The target is an ACT domain-containing protein from a Rhodospirillaceae bacterium.

Target sequence: MSADFHRPQPSSGHNKPTTYDFVVYAEATPDVMPRVLDQFAKRSLVSTRWYSASVDGFAPQLQIDVRVSGVDEHQACHIARCLERLVHVQEVATARG

Starting antibody Fv, with VH and VL each numbered sequentially: VH: QVQLQQSGADLVRPGASVKLSCTASGFDITYKLMHWVKQRPEQGLEWIGRINTRNGETKYAPKFQDKATLTADTSSNTAYLQLSSLTSEDTAVYYCGRLFSEGSWGQGTTLTVSS VL: DIVMTQSQKLMSTSVGDRVSITCKASQIVNNYVAWYQQKPGQSPKPLIYLASRRLTGVPDRFTGSGSGTDFTLTINNVQSDDLADYFCLQFYKDPLTFGAGTKLELK

A model of the two together, with the target as the first chain:
């Protein structure tokens, strides 16, 4: 589901609400995934997709993918910075979906 | 403003050791994986290794296992790369950082090893 | 170690062109590939991660594709600001390894 809450006519560019993917690389602890997802829930954002898996590679134990709609670039960057402050979160990448 | 500020250019003699620094501002390096990369014009980018700042665990590329030592001091928000037994092959620009995050890489430190 | 091969060291192009830069892994790396841009005198800047995901702030004319061993960075409608070195990176398995780079220059 990629439904976006309809707003009055979007004005410009990267500040109009759209879809963003967040990828979080974290140590695999029992509490990290709930804390990551809480960053979206407390903003009343429903993920249209989320997925997590253990990964091998540059050493993160857990990769957590979250897709949300209805945020603009400023909001996405702010959420990314909040995710980066979480305990056991090692790196956050954001991409426009 | 997220930044990684690296120590200034250094000129050192062969056989010496050097300790390069990488200080974060705008974010806390605690709980991060901090990576170090070497760049020479003919050799491109080479991954040296990473340090997990939570617990000090390190991983090194095999060719740097006996050359590089990564440490971090979370109280000063600084990661360090120590290079030992310097030779002309160690002349390079050294970058620190995270792979994908905002402000991911520092500005680089030029190290020149010259007799 | 996984070797990342960028077969073209130098590519000449014109503004407005479409350019494809390739990268081949010596082993399967699934989609754990990133692309970096480096302009003269600057540190590398990430453009693409997980083979095809464009990082926030990267222009839409940059696209990544591929999986397994063969990866491509495509720049549509090349601008003068895109003239730089481009590196692939695999982060599937330690040690992390970069391609040797492809320099993009104007004709």
């Amino acid at each position: 589901m990629s439904a976006d809450f309809h707003r009055p006519q979007p004005s410009s560019g990267h500040n109009k609400p759209t879809t963003y993917d967040f990828v979080v690389y974290a140590e695999a602890t029992p509490d990290v995934m709930p804390r990551v997802l809480d960053q979206f829930a407390k903003r009343s954002l429903v993920s249209t997709r989320w997925y997590s898996a253990s990964v091998d590679g540059f050493a993160p134990q857990l990769q957590i993918d979250v897709r949300v709609s209805g945020v603009d670039e400023h909001q996405a960057c702010h959420i990314a910075r909040c995710l980066e402050r979480l305990v056991h979160v090692q790196e956050v990448a954001t991409a426009r979906g | 403003q997220v930044q990684l500020q690296q120590s200034g250019a250094d000129l050192v003699r062969p056989g010496a050791s050097v300790k390069l620094s990488c200080t974060a501002s705008g974010f806390d390096i605690t709980y991060k994986l901090m990576h170090w990369v070497k760049q020479r014009p003919e050799q491109g980018l080479e991954w040296i290794g990473r340090i997990n700042t939570r617990n000090g665990e390190t991983k090194y590329a095999p060719k740097f296992q006996d050359k590089a030592t990564l440490t971090a001091d979370t109280s000063s928000n600084t990661a360090y790369l120590q290079l030992s037994s310097l030779t002309s092959e160690d002349t390079a620009v050294y970058y620190c950082g995270r792979l994908f995050s905002e402000g991911s890489w520092g500005q680089g430190t030029t190290l020149t090893v010259s007799s | 170690d996984i070797v990342m091969t960028q077969s073209q060291k130098l590519m000449s192009t014109s503004v407005g062109d479409r350019v494809s830069i390739t990268c081949k892994a010596s082993q399967i790396v699934n989609n754990y590939v990133a692309w970096y841009q480096q302009k003269p005198g600057q540190s590398p800047k990430p453009l693409i991660y997980l083979a095809s995901r464009r990082l926030t702030g990267v222009p839409d004319r940059f696209t990544g594709s591929g999986s397994g061993t063969d990866f491509t960075l495509t720049i549509n409608n090349v601008q003068s600001d895109d003239l730089a070195d481009y590196f692939c990176l695999q982060f599937y398995k330690d040690p992390l390894t970069f391609g040797a780079g492809t320099k993009l220059e104007l004709k």

All structures and outcomes here come from computation, and no affinity was measured.

## Design 1

VL Y32Q + Y49W + T56V made the modelled interaction stronger, and this became the running best. VL W49 kept the tyrosine's contact with target A93 and traded target V23 for packing and a hydrogen bond with target Y25. VL V56 gave up threonine's side-chain hydrogen bonds to target T94, but kept the backbone bond and reached target Y20. VL Q32 lost touch with target V55. Better nonpolar packing may explain the gain, though no single change can be credited.

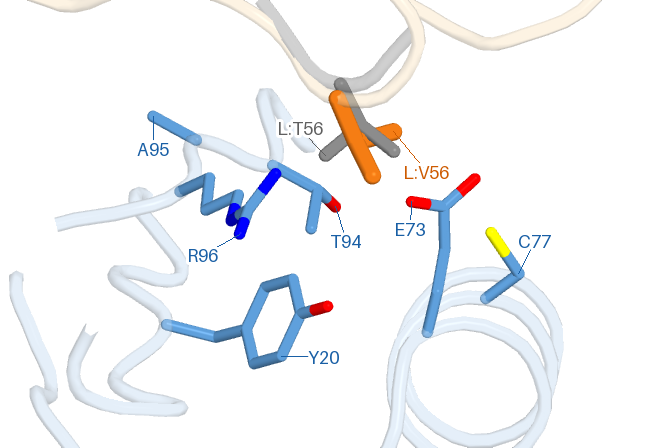
VL T56V, with the old side chain in gray, the new one in orange and target residues, including Y20, E73 and T94, in blue. Here and below, any dashes link polar atoms that lie close in one sampled model; the text goes by what most predictions agree on, which may be fewer bonds.

## Design 2

With VH L33T + S101L + VL R53N, predicted affinity was much lower. VH T33 hydrogen-bonded to target Q90, but VH L101 lost serine's bonds to target E84, E91 and V92. Neutral VL N53 gave up salt bridges with target D21 and D65. These polar losses may have added up.

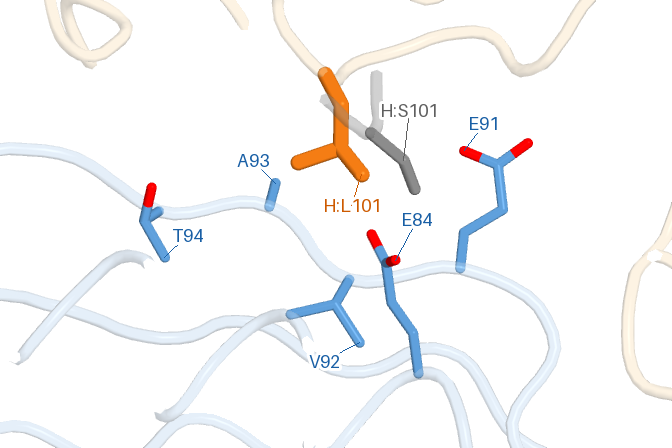
VH S101L near target E84, E91 and V92.

## Design 3

VL V56A left computed binding about the same, so valine stayed. Alanine no longer reached target Y20 or packed against target E73, but kept the backbone hydrogen bond to target T94. That bond may matter more here than side-chain size.

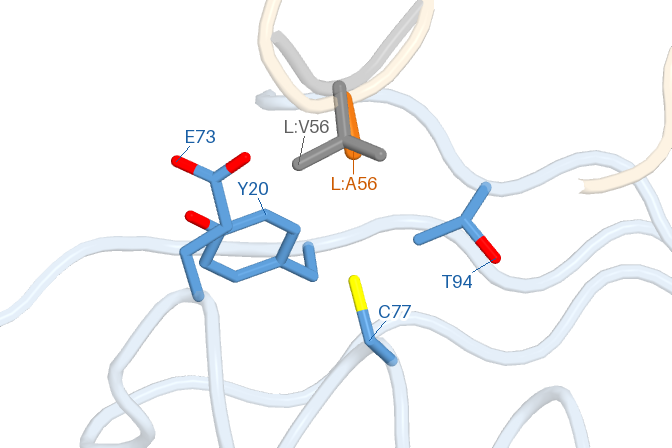
VL V56A with target Y20, E73 and T94.

## Design 4

VH R54K + VL L55V weakened the modelled interaction. VH K54 preserved the salt bridge with target E27 and added a hydrogen bond to target H88. The shorter VL V55 lost leucine's packing against target A93, which makes it the likelier cause.

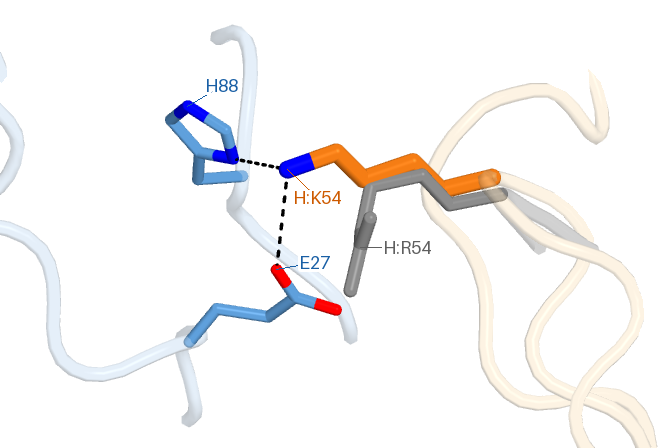
VH R54K beside target E27 and H88.

## Design 5

Predicted affinity was essentially unchanged by VH R50S + L99Y, and neither was kept. VH S50 lost arginine's contacts with target F58 and A59. VH Y99 retained the backbone bond to target E91 but left target F58. The contacts do not explain why these losses cost so little.

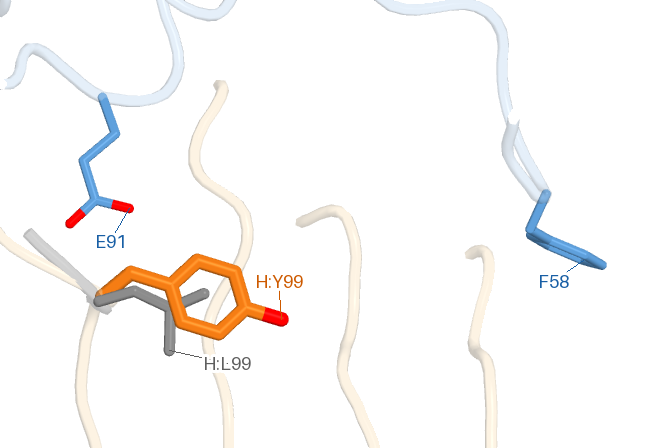
VH L99Y with target F58 and E91.

## Design 6

VH R54G + VL W49Y + V56T sent computed binding sharply down. Glycine removed the salt bridge with target E27, while the two VL reversions gave up the contacts with target Y25 and Y20. VL T56 regained its side-chain bonds to target T94, apparently too little to compensate.

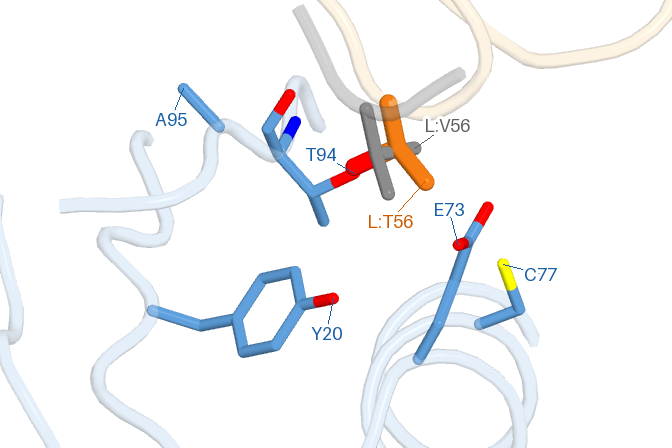
VL V56T among target Y20, E73 and T94.

## Design 7

VL R53K made no clear difference to the modelled interaction and was not adopted. Lysine kept the salt bridge with target D21, lost the one with target D65, and lay against target V23 and A95. Either positive side chain seemed acceptable, even with target arginines close by.

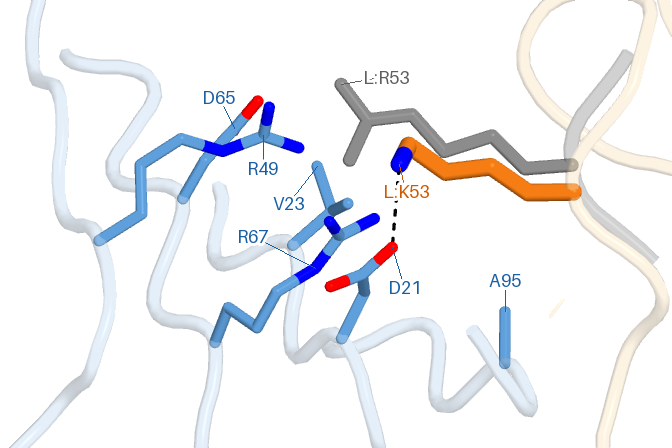
VL R53K near target D21, V23, R49, D65, R67 and A95.

## Design 8

VL D94P raised predicted affinity, giving a new running best. Aspartate had only grazed target F58, and proline only grazed target D56 and G57, although VH L33 gained contact with target A59. Direct contacts explain little here. Proline may have stiffened CDR-L3, or removing a negative charge near target D56 may have helped.

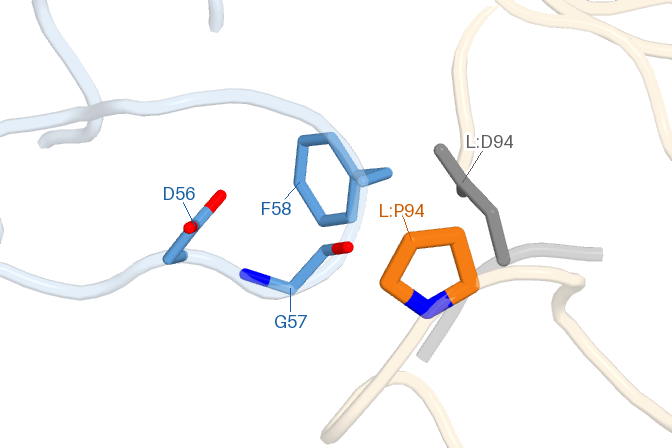
VL D94P beside target D56, G57 and F58.

## Design 9

Computed binding fell steeply with VH K32L + L33Y + VL P94H. VH L32 could not replace lysine's hydrogen bonds to the backbone of target E84 and V89, and neighbouring VH Y31 lost target V87 and H88. VH Y33 kept leucine's partners, and VL H94 remained peripheral. Losing the lysine is a plausible cause, though the proline went too.

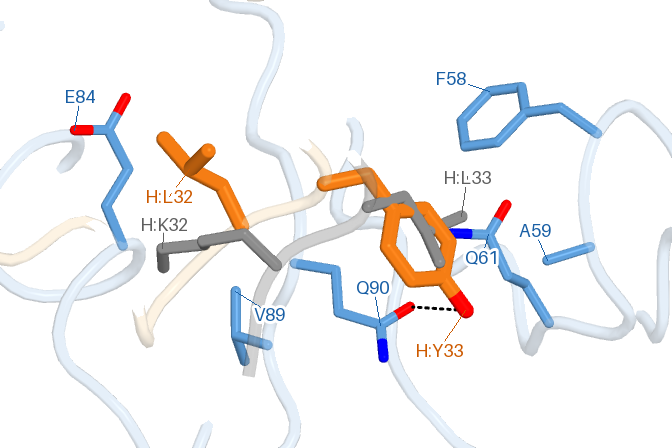
VH L33Y and K32L with target F58, A59, E84, V89 and Q90.

## Design 10

VH R54H + F100L + VL Y92S gave similar predicted affinity, leaving the running best in place. VH H54 replaced the salt bridge to target E27 with a hydrogen bond. VH L100 kept the backbone bond to target E91 and most of phenylalanine's packing, while VL position 92 hardly met the target with either residue. Preserving the main partners probably sufficed.

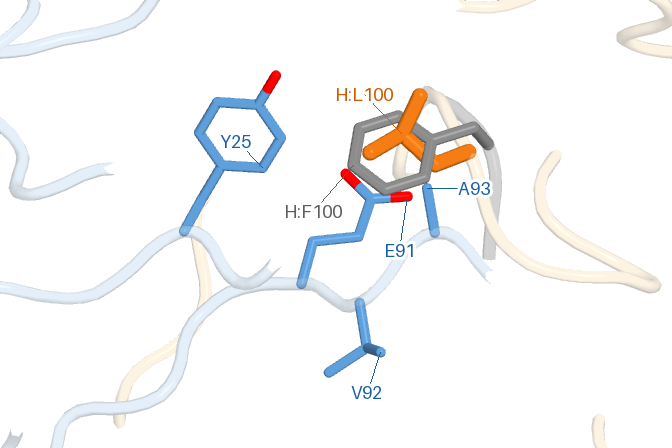
VH F100L against target Y25, E91, V92 and A93.

## Design 11

The modelled interaction got weaker with VL L55V + L96A. VL A96 still touched target F58, but VL V55 again lost target A93. This echoed Design 4, suggesting that leucine's reach matters, although valine was never tried alone.

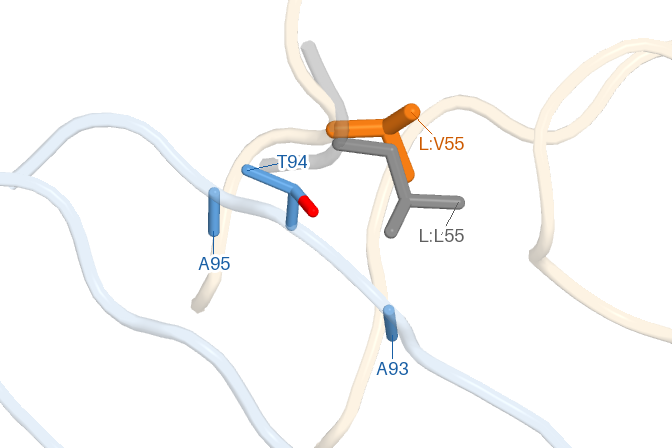
VL L55V near target A93, T94 and A95.

## Design 12

VL L96I neither raised nor lowered computed binding appreciably, so leucine remained. Isoleucine also packed against target F58, and VH W47, R50 and K59 gained contact with that ring. Extra contacts did not by themselves improve the prediction.

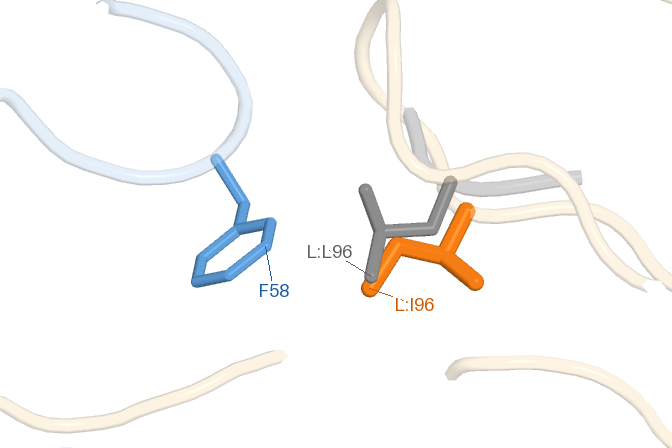
VL L96I beside target F58.

## Design 13

After VH S101G, predicted affinity stayed level, and the change was set aside. Serine had hydrogen-bonded to target E84 and E91, whereas glycine made no lasting contact. Those bonds may offer little net benefit, since polar groups must shed water to form them.

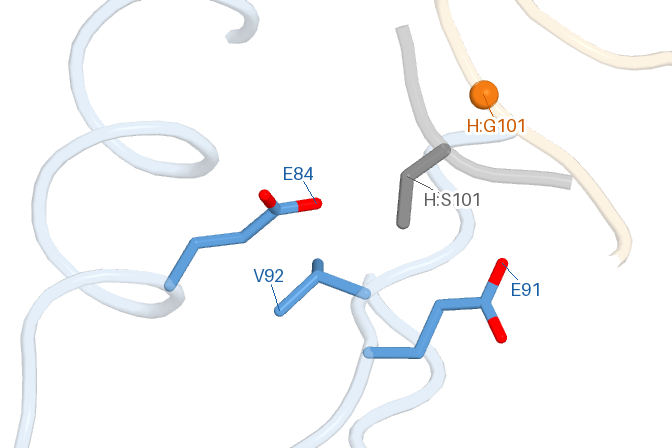
VH S101G with target E84, E91 and V92.

## Design 14

VH S101G + VL R54Q also left the modelled interaction about as strong, and the running best stood. Glycine barely met the target. VL Q54 kept arginine's backbone bond to target R96 and added another hydrogen bond there, without evident benefit.

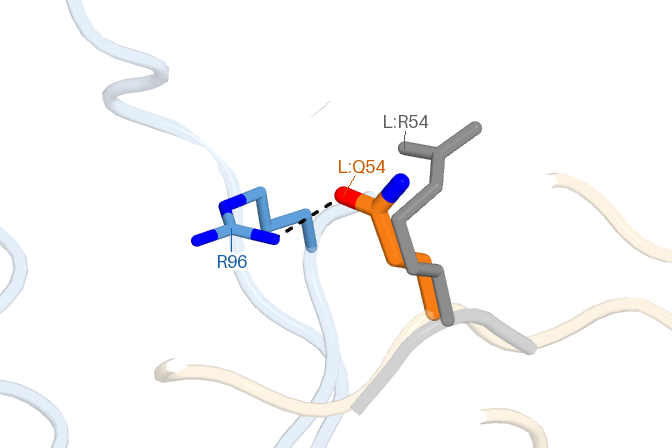
VL R54Q next to target R96.

## Design 15

VH K32S + L33R + S101A lowered predicted affinity greatly. VH S32 lost the bonds to the backbone of target E84 and V89, and charged VH R33 lost leucine's packing on target F58 and A59. VH A101 kept its backbone bond to target E91. Since glycine had been tolerated at that position, the CDR-H1 changes are the stronger suspects.

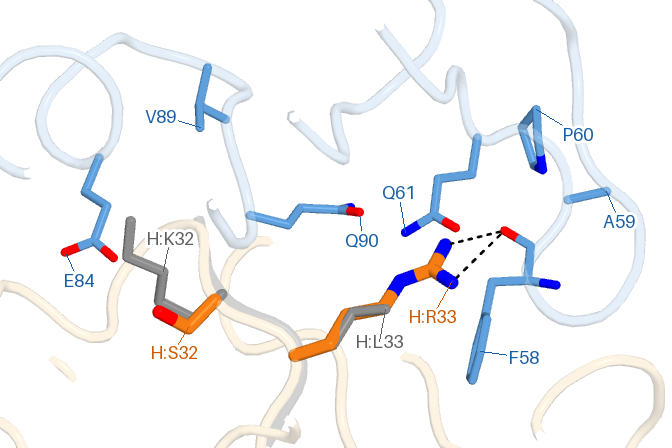
VH L33R and K32S near target F58, A59, E84, V89 and Q90.

## Design 16

With VH L99G + VL N31D, computed binding went up, and the pair entered the running best. Glycine gave up leucine's packing on target F58 and its backbone bond to target E91. VH F100 shifted its packing from target Y25 and E91 to F58, and VH S101 reached target A93. Glycine may have let CDR-H3 settle differently. VL position 31 made no stable contact before or after, though an indirect contribution cannot be excluded.

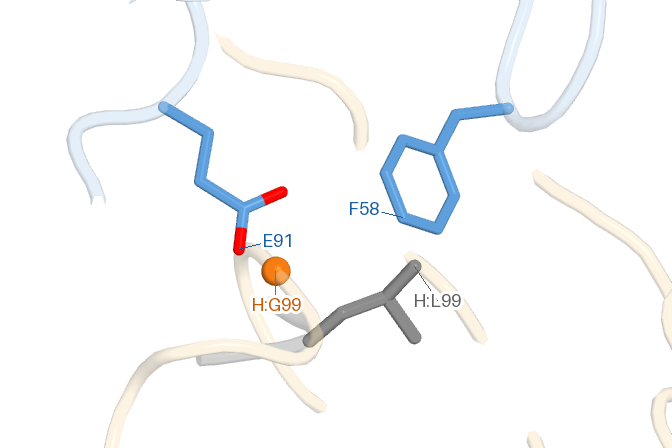
VH L99G with target F58 and E91.

## Design 17

The modelled interaction was far weaker with VH L33N + VL W49Y + K93R. Polar VH N33 hydrogen-bonded to target Q90 but lost target A59. VL Y49 lost tryptophan's hydrogen bond to target Y25 and its contact with target F58. VL position 93 stayed at the margin, so the other two changes probably mattered more.

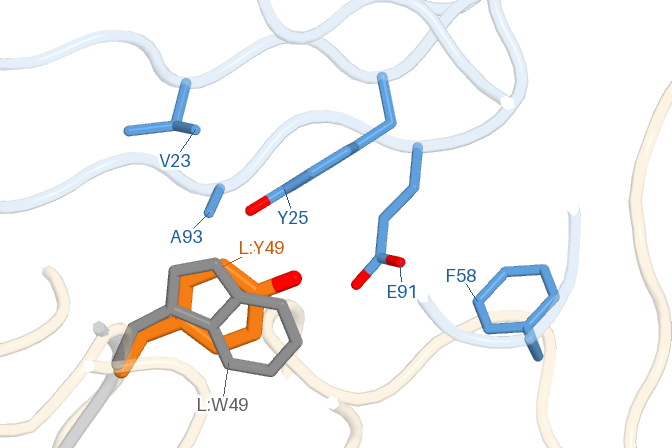
VL W49Y among target V23, Y25, F58 and A93.

## Design 18

VH R54L + S101Y + VL L55T brought a large drop in computed binding. VH L54 could not pair with the charge of target E27, and VL T55, like valine before it, missed target A93. VH Y101 packed against target Y25, E91 and A93 but lost serine's side-chain hydrogen bonds. Any of the three could have contributed.

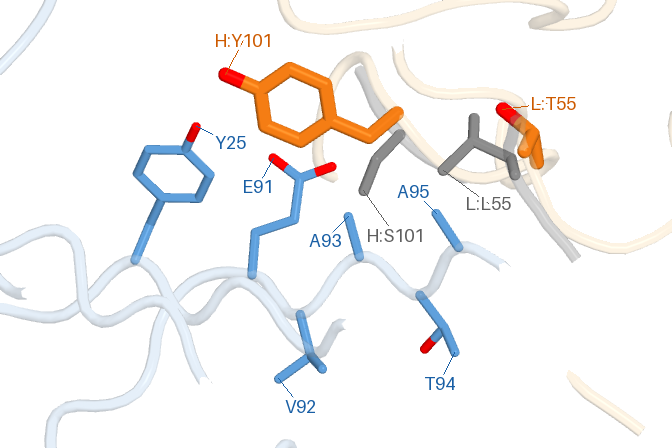
VH S101Y and VL L55T near target Y25, E91, A93 and T94.

## What the target wants

Design 16 was the best overall, with a confidently modelled interface and much higher predicted affinity than the start. It carried VH L99G + VL N31D + Y32Q + Y49W + T56V + D94P.

Final sequences: VH: QVQLQQSGADLVRPGASVKLSCTASGFDITYKLMHWVKQRPEQGLEWIGRINTRNGETKYAPKFQDKATLTADTSSNTAYLQLSSLTSEDTAVYYCGRGFSEGSWGQGTTLTVSS VL: DIVMTQSQKLMSTSVGDRVSITCKASQIVNDQVAWYQQKPGQSPKPLIWLASRRLVGVPDRFTGSGSGTDFTLTINNVQSDDLADYFCLQFYKPPLTFGAGTKLELK

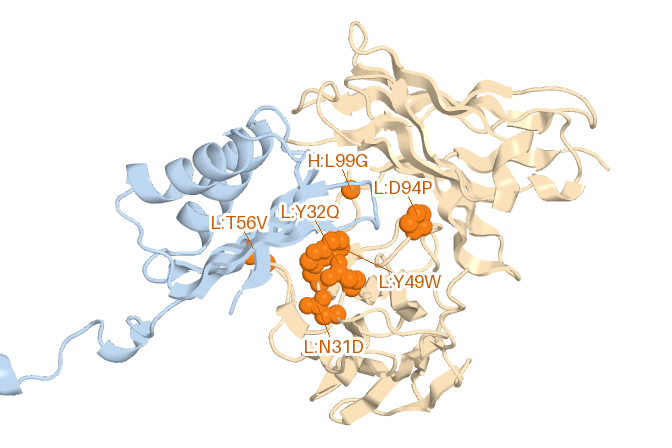
The whole final complex, with the target in pale blue, the binder in pale orange and side chains that differ from the start as orange spheres.

The predictions favor nonpolar packing around target F58, A59, Y25 and A93, supplied by VH L33, VH F100, VL W49 and VL L55. They also favor lysine at VH 32 for the backbone of target E84 and V89, a positive or hydrogen-bonding residue at VH 54 for target E27, and arginine or lysine at VL 53 for target D21.

Backbone bonds from VH 100 to target E91 and from VL 56 to target T94 survived changes of side chain. Proline was favored at VL 94, as was glycine at VH 99 when paired with VL D31. Serine or glycine suited VH 101.

The predictions argue against replacing VH K32 or L33, shortening VL L55, returning VL W49 to tyrosine, removing the polar group at VH 54, or putting a bulky residue at VH 101. These warnings all come from designs with several changes, so each is an inference about the individual position.